Nanobody substitutions against a head-tail adaptor protein

The target is a head-tail adaptor protein from Pseudomonadota, and the sequence used may be just one domain of it: MTSPLAGLSRTIGSALSGIFFDAVLYRDAAAAGPNDWTPGAVTTTSYPCKALADAWSAYQIAGGMVAGSDAKVLILAASLSIEPQAGDRVTVRGETYALVSDGGSRPAVMGDPAKALWECRGRR

The starting design is a 113-residue nanobody: DVQLQASGGGSVQAGGSLRLSCVASQNVSTFLATGWYRQVPGSQRERVALIVLGIILYAGSVEGRFTISRDNAKNSIYLQMNNLKPEDSAVYYCRAVLTSDYWGQGTQVTVSS

A model of the two together, with the target as the first chain:
């Protein structure tokens, strides 16, 4: 069935201004080295997006889903041109969070059924 | 245009509970975000609890003590506040985000030690 958000995806960022903030997702990739014993340069690509960081619930921490030091990093899916993944870093409001999959049973990145949000485990 | 009517505030001793209600003039299921903010005189409004695109967010200072919920049949948003502390004293405002921001008139919560 058509999601109630299907017709509003382009305006969601403006409607939620003040809740989500300007952010940048960084992804590293290594180039092939010039030879087998020389590592290649690491290239970092930046992807602007809208995000916020918040705390996980005491229930989720106590249940072993996430570590107590992890942040919940929410990214508006319409604002990000790629899918986030473990190992990416997100900078929002001056803090940088690595997206992590260790220290709990919850994966580093989960999408919602409507594809409106990426819910990520962030570690400073 | 969305009208929001907040109620349920009052005076309570520390450790007590209150339940805030916010009745909307139209279907709360259509809101992109909805929830509660609070303001102490001389400070900016701060987020207390929001439902944003189906995800619930709480301020760290209220986590585990406050519960936000939504009742679509009654066009209402609720904030159950347990184990209240004097620092929870504030005017509480409900908010709804659709194409614009809409705010309720506020309801005073006073927690005495």
């Amino acid at each position: 069935m058509t999601s109630p958000l299907a017709g509003l995806s382009r305006t969601i960022g403006s409607a939620l201004s003040g809740i989500f903030f300007d952010a940048v997702l960084y992804r590293d990739a290594a180039a092939a080295g010039p030879n087998d014993w020389t590592p290649g340069a690491v290239t970092t690509t930046s992807y602007p997006c809208k995000a916020l960081a918040d705390a996980w619930s005491a229930y989720q921490i106590a249940g072993g889903m996430v570590a107590g030091s992890d942040a919940k990093v929410l990214i508006l899916a319409a604002s990000l041109s790629i899918e986030p993944q473990a190992g990416d870093r997100v900078t929002v409001r001056g803090e940088t969070y690595a997206l992590v999959s260790d220290g709990g049973s919850r994966p580093a990145v989960m999408g919602d059924p409507a594809k409106a949000l990426w819910e990520c485990r962030g570690r400073r | 245009d969305v009208q929001l009517q907040a109620s349920g505030g009052g005076s309570v001793q520390a450790g007590g509970s209150l339940r805030l209600s916010c009745v909307a003039s139209q279907n709360v299921s259509t809101f992109l975000a909805t929830g509660w903010y609070r303001q102490v005189p001389g400070s900016q409004r701060e987020r207390v609890a929001l439902i944003v695109l189906g995800i619930i967010l709480y301020a760290g200072s209220v986590e585990g003590r406050f519960t936000i919920s939504r009742d679509n049949a009654k066009n209402s948003i609720y904030l159950q506040m347990n184990n209240l502390k004097p620092e929870d004293s504030a005017v509480y405002y409900c908010r709804a985000v659709l194409t614009s921001d809409y705010w309720g008139q506020g309801t005073q919560v006073t927690v005495s030690s």

Residues are numbered sequentially along each chain, not by an antibody scheme. All structures and binding outcomes here come from computation rather than measurement.

The starting nanobody sits on the target mainly through CDR2. Its Leu50 and Val52 rest on the target's Ile19 and Phe20, respectively, and its Leu53 on the target's Leu16 and Leu117. Further along, its Ile55 also meets the target's Leu117, while its Leu57 lies against the target's Leu52 and Leu74. From CDR3, Arg95 and Val97 cover the target helix bearing Ala15, Leu16 and Ile19, and framework Glu63 touches the target's Ser57. This design is the first running best, and each variant is built on the running best and compared with it.

1. A33V/R95M makes the modelled interaction much weaker, leaving no reliable binding pose. Before the change, CDR1 Ala33 grazes the target's Leu16 and Ile19, and CDR3 Arg95 leans on that same Ile19. A branched valine may crowd the helix, or the loss of arginine may matter, but the pair does not separate these possibilities.

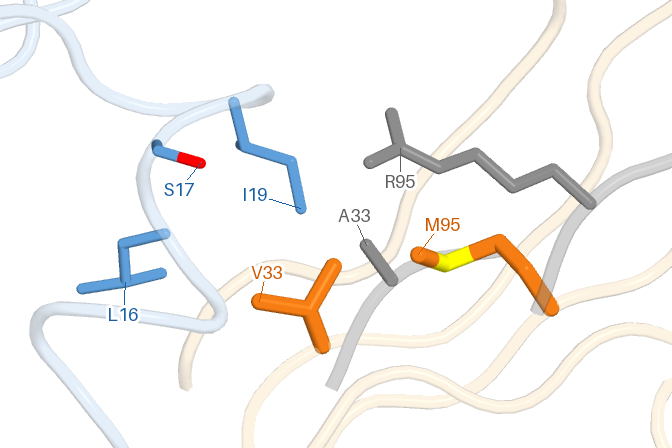
A33V/R95M near the target's Leu16 and Ile19, with old side chains in gray, new ones in orange and target residues in blue. Here and below, any dashes link polar atoms that lie close in one sampled model; the text follows the consensus of the predictions, so the two can differ.

2. With I55R/L57V/Y58R in CDR2, the modelled interaction gets stronger. Position 55 leaves the target's Leu117 to lie on its Leu74 and form a salt bridge with its Glu119. Val57 keeps leucine's contacts and adds the target's Asp54, with which Arg58 makes a backbone hydrogen bond where tyrosine only brushed past. The binder's Ile56 gains a backbone hydrogen bond to the target's Lys72, and its Leu32 and Arg47 gain packing, though its Leu50 loosens. A closer fit of CDR2 along the target's strands may explain the gain. All three substitutions enter the running best.

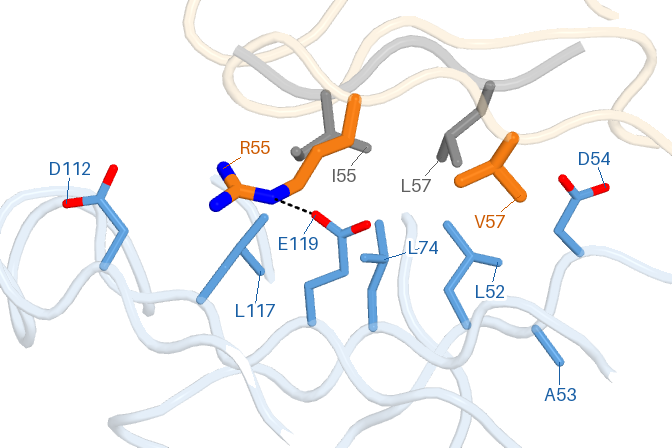
L57V and I55R with the target's Leu52, Asp54, Leu74 and Glu119.

3. L53N weakens the modelled interaction sharply, and no dependable pose remains. Leu53 in CDR2 had nestled among the target's Ile12, Leu16 and Leu117. Asparagine is similar in size, but its amide needs hydrogen-bond partners that these hydrocarbon side chains cannot supply, which probably accounts for the loss.

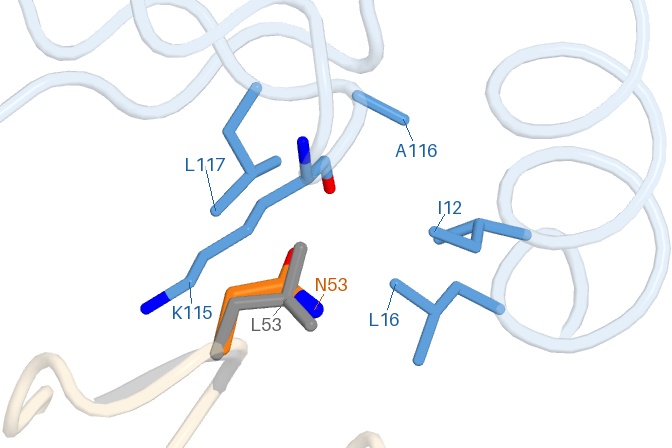
L53N, laid onto the earlier design's pose, near the target's Ile12, Leu16 and Leu117.

4. L32P/R58Y/T99G gives a far weaker modelled interaction, without a convincing pose. CDR1 Leu32 had covered the target's Ile12 and Leu16, Arg58 had made the backbone bond with the target's Asp54, and CDR3 Thr99 had no lasting contact. Proline restricts a backbone and glycine loosens it, so altered loop shapes could compound the lost packing.

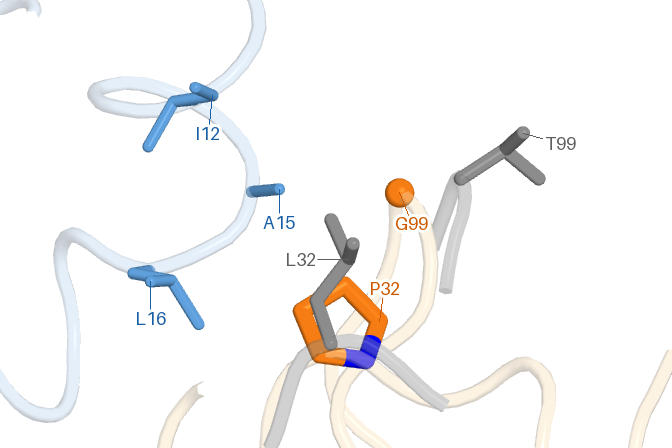
L32P and T99G with the target's Ile12, Ala15 and Leu16.

5. R58Y on its own leaves the modelled interaction about the same. Tyrosine trades the backbone bond with the target's Asp54 for packing against its Trp56, while the binder's Val57 slips off the target's Leu52. These changes seem to balance, and the running best keeps Arg58. The result suggests that variant 2 owes its gain mostly to positions 55 and 57, and variant 4 its loss mostly to the other substitutions.

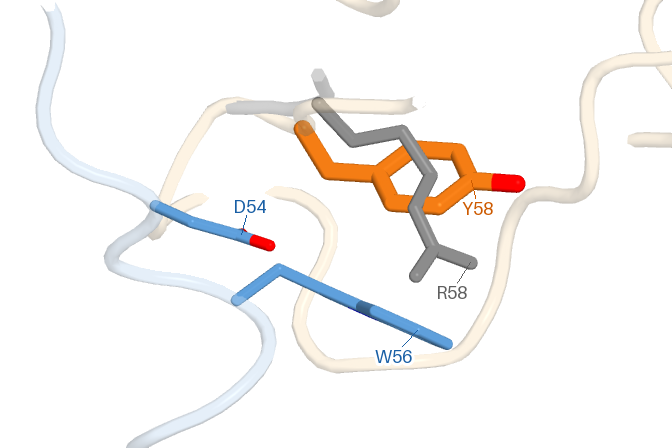
R58Y beside the target's Asp54 and Trp56.

6. After L98P, the modelled interaction is weaker. Leu98 in CDR3 only skims the target's Ala15, and proline makes no persistent contact. So small a change in contacts hardly explains the result; proline may distort the loop that also carries the binder's Val97.

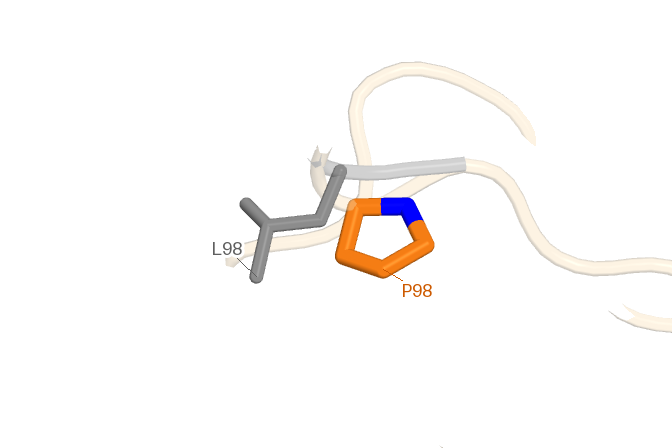
L98P, with no target residue close enough to be drawn.

7. L50R leaves the modelled interaction much weaker and the pose uncertain. Leu50 in CDR2 had made only light contact with the target's Ile19 and Leu52. Even a lightly engaged position can be restrictive: a long, charged arginine probably fits poorly beside these nonpolar residues.

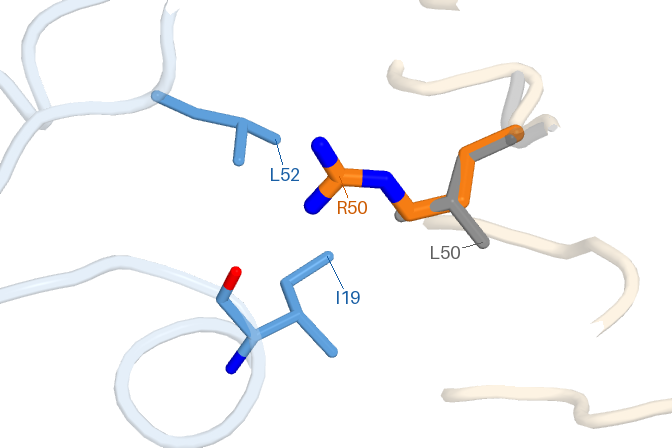
L50R, laid onto the earlier design's pose, near the target's Ile19 and Leu52.

8. The modelled interaction also falls steeply with L50R/V52N/I56T, again with no trustworthy pose. In the running best, Val52 rests on the target's Phe20 and Ile56 makes its backbone bond to the target's Lys72. All three replacements make CDR2 more polar, but L50R alone already produces such a loss, so little can be concluded about the other two.

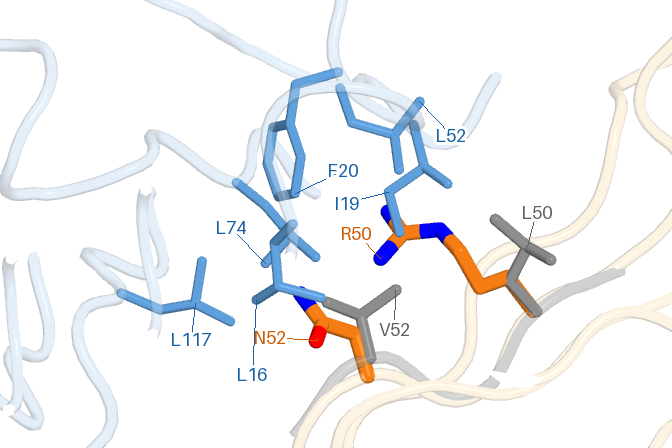
L50R and V52N, laid onto the earlier design's pose, near the target's Ile19, Phe20 and Leu52.

9. L32Y/V57Y/R95Y makes the modelled interaction far weaker, and the nanobody finds no clear placement. Leu32 had fitted against the target's Ile12 and Leu16, Val57 against its Leu52, Asp54 and Leu74, and Arg95 lightly against its Gly18 and Ile19. Rigid aromatic rings may be too bulky at one or more of these sites, although none is tested separately.

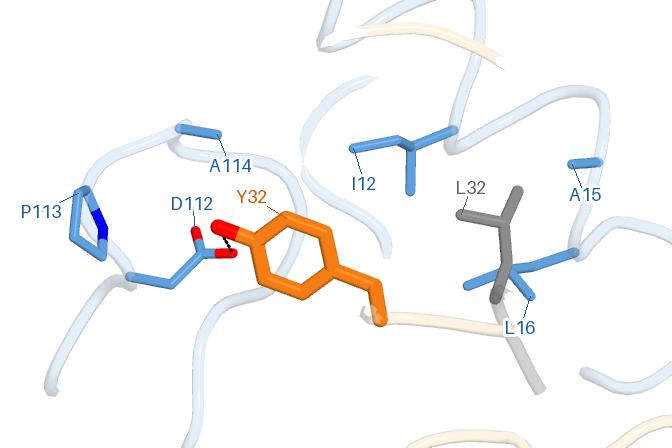
L32Y with the target's Ile12, Leu16 and Asp112.

10. With L32V alone, the modelled interaction gets much weaker and the pose becomes unreliable. Valine is hydrophobic too, but it is shorter than leucine and branches next to the backbone. The binder's position 32 therefore seems to need reach and a suitable shape to meet the target's Ile12 and Leu16.

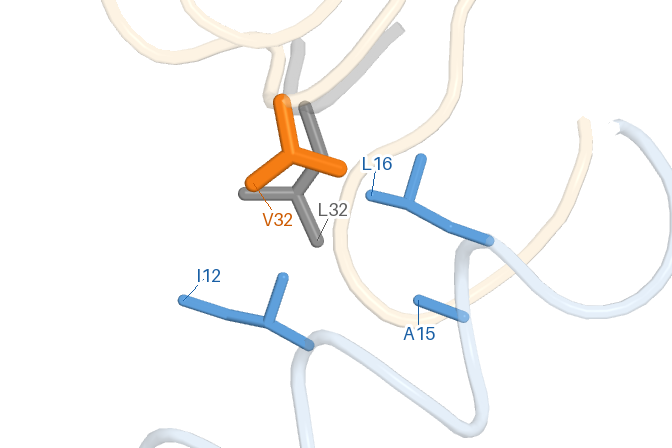
L32V facing the target's Ile12, Ala15 and Leu16.

11. R55I/V57M strengthens the modelled interaction. Ile55 gives up the salt bridge but packs against the target's Lys72, Leu74 and Glu119. Met57 retains valine's partners and extends to the target's Ala53 and Lys72, and the binder's Leu50 settles back onto the target's Ile19. Broader packing across the strands appears to outweigh the lost charge pair. Both substitutions are carried into the running best.

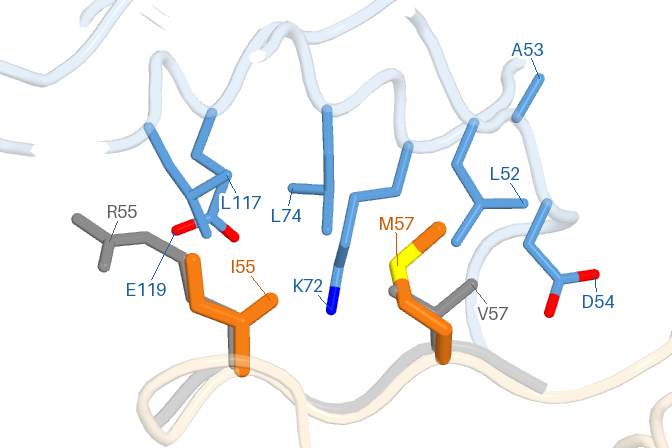
V57M/R55I with the target's Leu52, Ala53, Lys72, Leu74 and Glu119.

12. L32T/V97G/L98I brings a large drop in the modelled interaction, with no credible pose. All three positions face the same target helix: Leu32 had met its Ile12 and Leu16, Val97 its Ala15 and Ile19, and Leu98 just the edge of Ala15. Threonine shares the shape of the valine disfavored at 32, and glycine removes a side chain altogether, so either could be responsible.

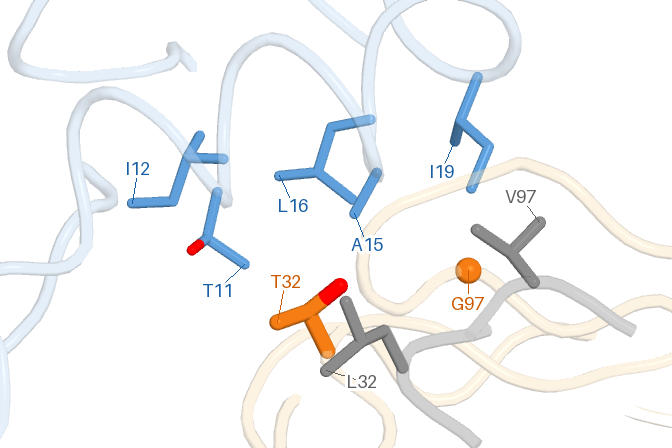
L32T and V97G with the target's Ile12, Ala15, Leu16 and Ile19.

13. The modelled interaction gets weaker with M57L. Leucine still touches the target's Leu52, Asp54 and Leu74 but misses its Ala53 and Lys72, and the binder's Leu50 loses its packing on the target's Ile19. This single change supports the idea that methionine's long, flexible side chain suits the strand surface better than a branched one.

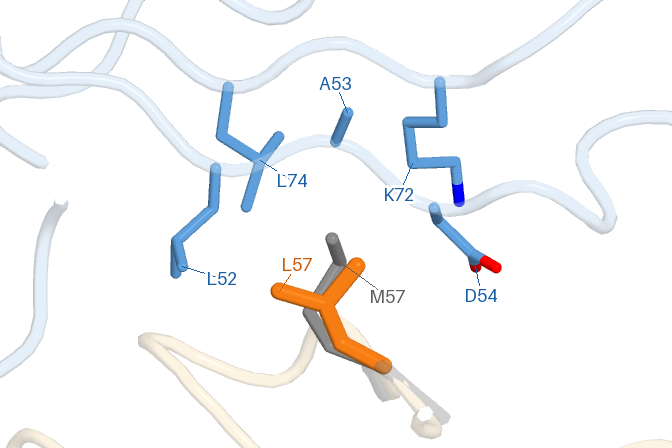
M57L with the target's Leu52, Ala53, Asp54, Lys72 and Leu74.

14. A59F yields a stronger modelled interaction. Alanine at this end of CDR2 scarcely reaches the target's Asp54, whereas phenylalanine lays its ring on the target's Leu52. Framework Arg47 now hydrogen-bonds to the backbone of the target's Ile19 and packs against its Phe21, and the binder's Arg58 forms a salt bridge with the target's Asp54. The ring probably both covers a nonpolar surface and helps seat its neighbors. Phe59 joins the running best.

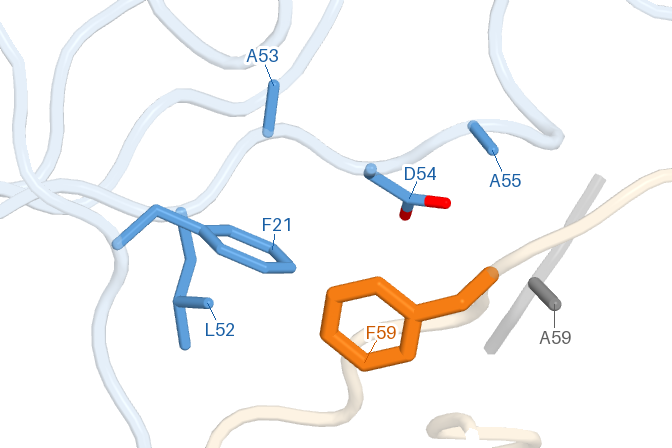
A59F with the target's Phe21, Leu52 and Asp54.

15. R95I makes no real difference to the modelled interaction. Isoleucine only brushes the target's Ile19, on which arginine had rested. The binder's Arg47 picks up packing there, its Val52 shifts from that residue to the target's Leu16, and its Val97 leaves the target's Ala15. A positive charge at 95 appears dispensable, which casts some suspicion on A33V in variant 1. The running best retains Arg95.

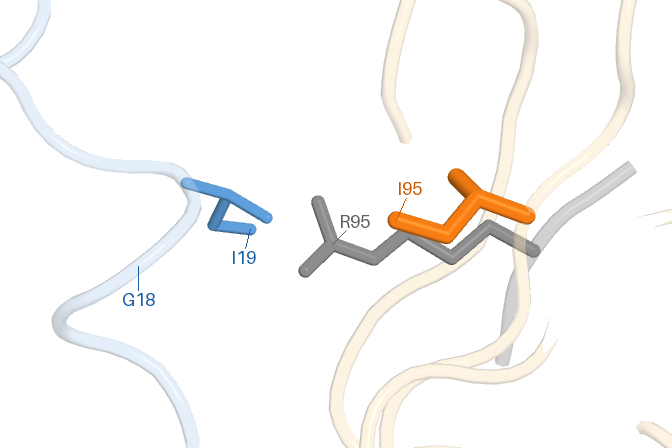
R95I beside the target's Gly18 and Ile19.

16. R58D weakens the modelled interaction. Arg58 had made the salt bridge with the target's Asp54, a backbone-to-backbone hydrogen bond with its Ala55, and packing against its Trp56. Aspartate loses these and sets a negative charge next to that of Asp54. Both it and the binder's Phe59 form backbone hydrogen bonds with that target residue, but these apparently do not offset the repulsion and lost contacts.

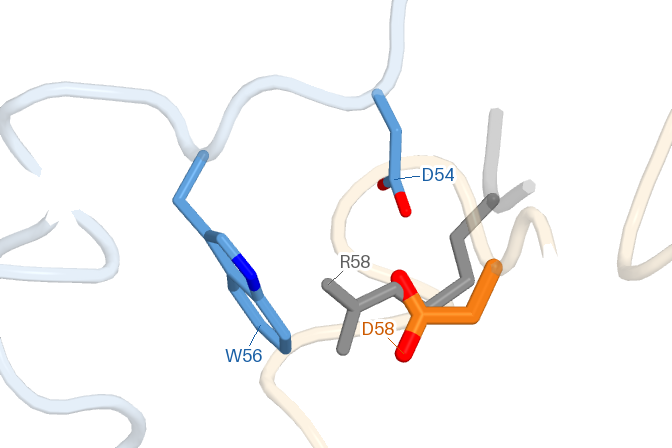
R58D next to the target's Asp54 and Trp56.

17. With L32K/M57V, the modelled interaction is weaker. Lys32 keeps contact with the target's Leu16 but not its Ile12, which the binder's Leu53 now touches. Val57 falls short of the target's Ala53 and Lys72, and the binder's Arg58 comes close to the like charge of that lysine. Either substitution could contribute. The pose does survive, perhaps because the long hydrocarbon stem of Lys32 partly stands in for leucine.

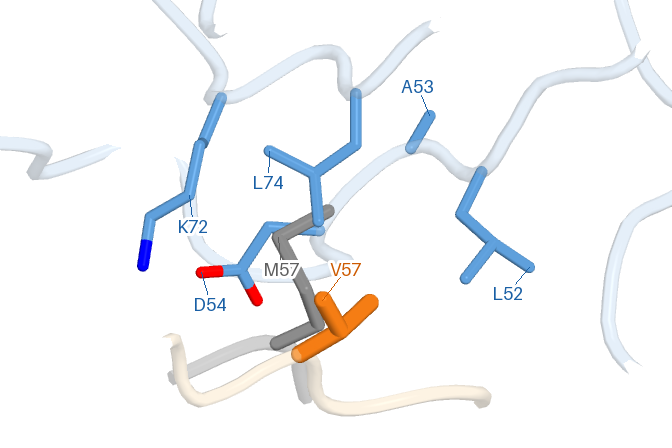
M57V with the target's Leu52, Ala53, Asp54, Lys72 and Leu74.

18. R58P makes the modelled interaction much weaker. Proline still touches the target's Trp56 but loses the salt bridge to its Asp54 and the backbone bond to its Ala55. The binder's Arg47, Val52 and Arg95 all lose contacts with the target's Ile19, though Val97 gains one, and Arg47 nears the like-charged Arg93 of the target. Proline has no backbone NH and restricts the chain, which plausibly explains why it costs more than aspartate.

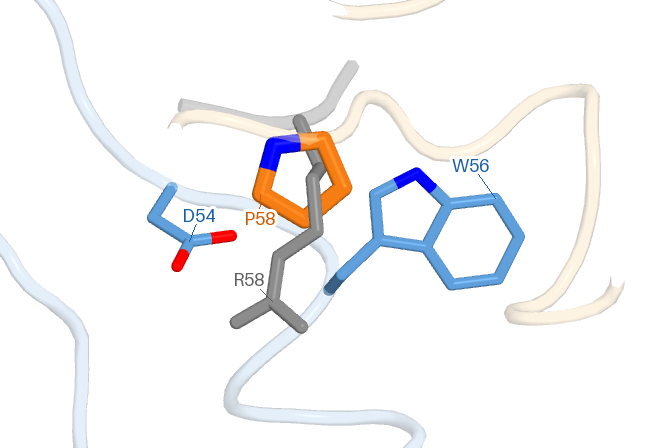
R58P beside the target's Asp54 and Trp56.

19. L53T/R95I leaves the modelled interaction essentially unchanged, and neither substitution is kept. Thr53 stays on the target's Leu117 but gives up leucine's contacts with its Leu16 and Asp112. Ile95 and its neighbors rearrange as in variant 15, with the binder's Val52 moving onto the target's Leu16. Threonine's methyl group may preserve nonpolar contact that asparagine cannot, although the rest of the design has also changed since variant 3.

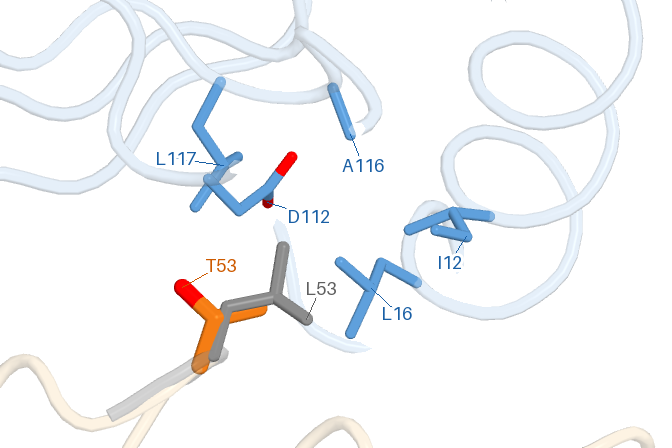
L53T with the target's Leu16, Asp112 and Leu117.

The best design overall is variant 14: DVQLQASGGGSVQAGGSLRLSCVASQNVSTFLATGWYRQVPGSQRERVALIVLGIIMRFGSVEGRFTISRDNAKNSIYLQMNNLKPEDSAVYYCRAVLTSDYWGQGTQVTVSS

It differs from the start by L57M/Y58R/A59F. Its modelled interaction is far stronger than that of the starting design, and its interface is predicted with confidence.

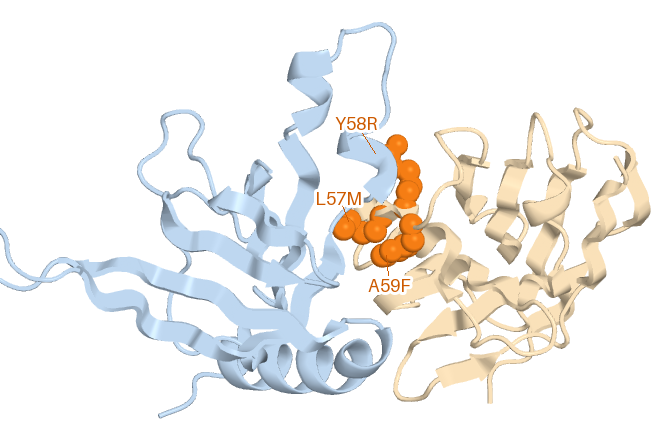
The whole final complex, with the target in pale blue, the binder in pale orange and side chains that differ from the start as orange spheres.

Against this target, the predictions favor a CDR2 that lies closely along the strands. That means Ile55 on the target's Lys72 and Leu74, a backbone bond from position 56 to that lysine, a long, flexible methionine at 57, and an aromatic phenylalanine at 59 over the target's Leu52. At the binder's position 58 they favor an available backbone NH and a side chain compatible with the target's Asp54 and Trp56. Arginine serves, and tyrosine does about as well before Phe59 is present.

Around the target's Ile12, Ala15, Leu16, Ile19 and Phe20, the predictions favor nonpolar cover from the binder's Leu32, Val52, Leu53 and Val97, with framework Arg47 bonding to the backbone of the target's Ile19. The binder's position 95 accepts isoleucine, and 53 accepts threonine alongside it. The predictions argue against valine at 32, arginine at 50, asparagine at 53, aspartate at 58, and proline at 58 or 98.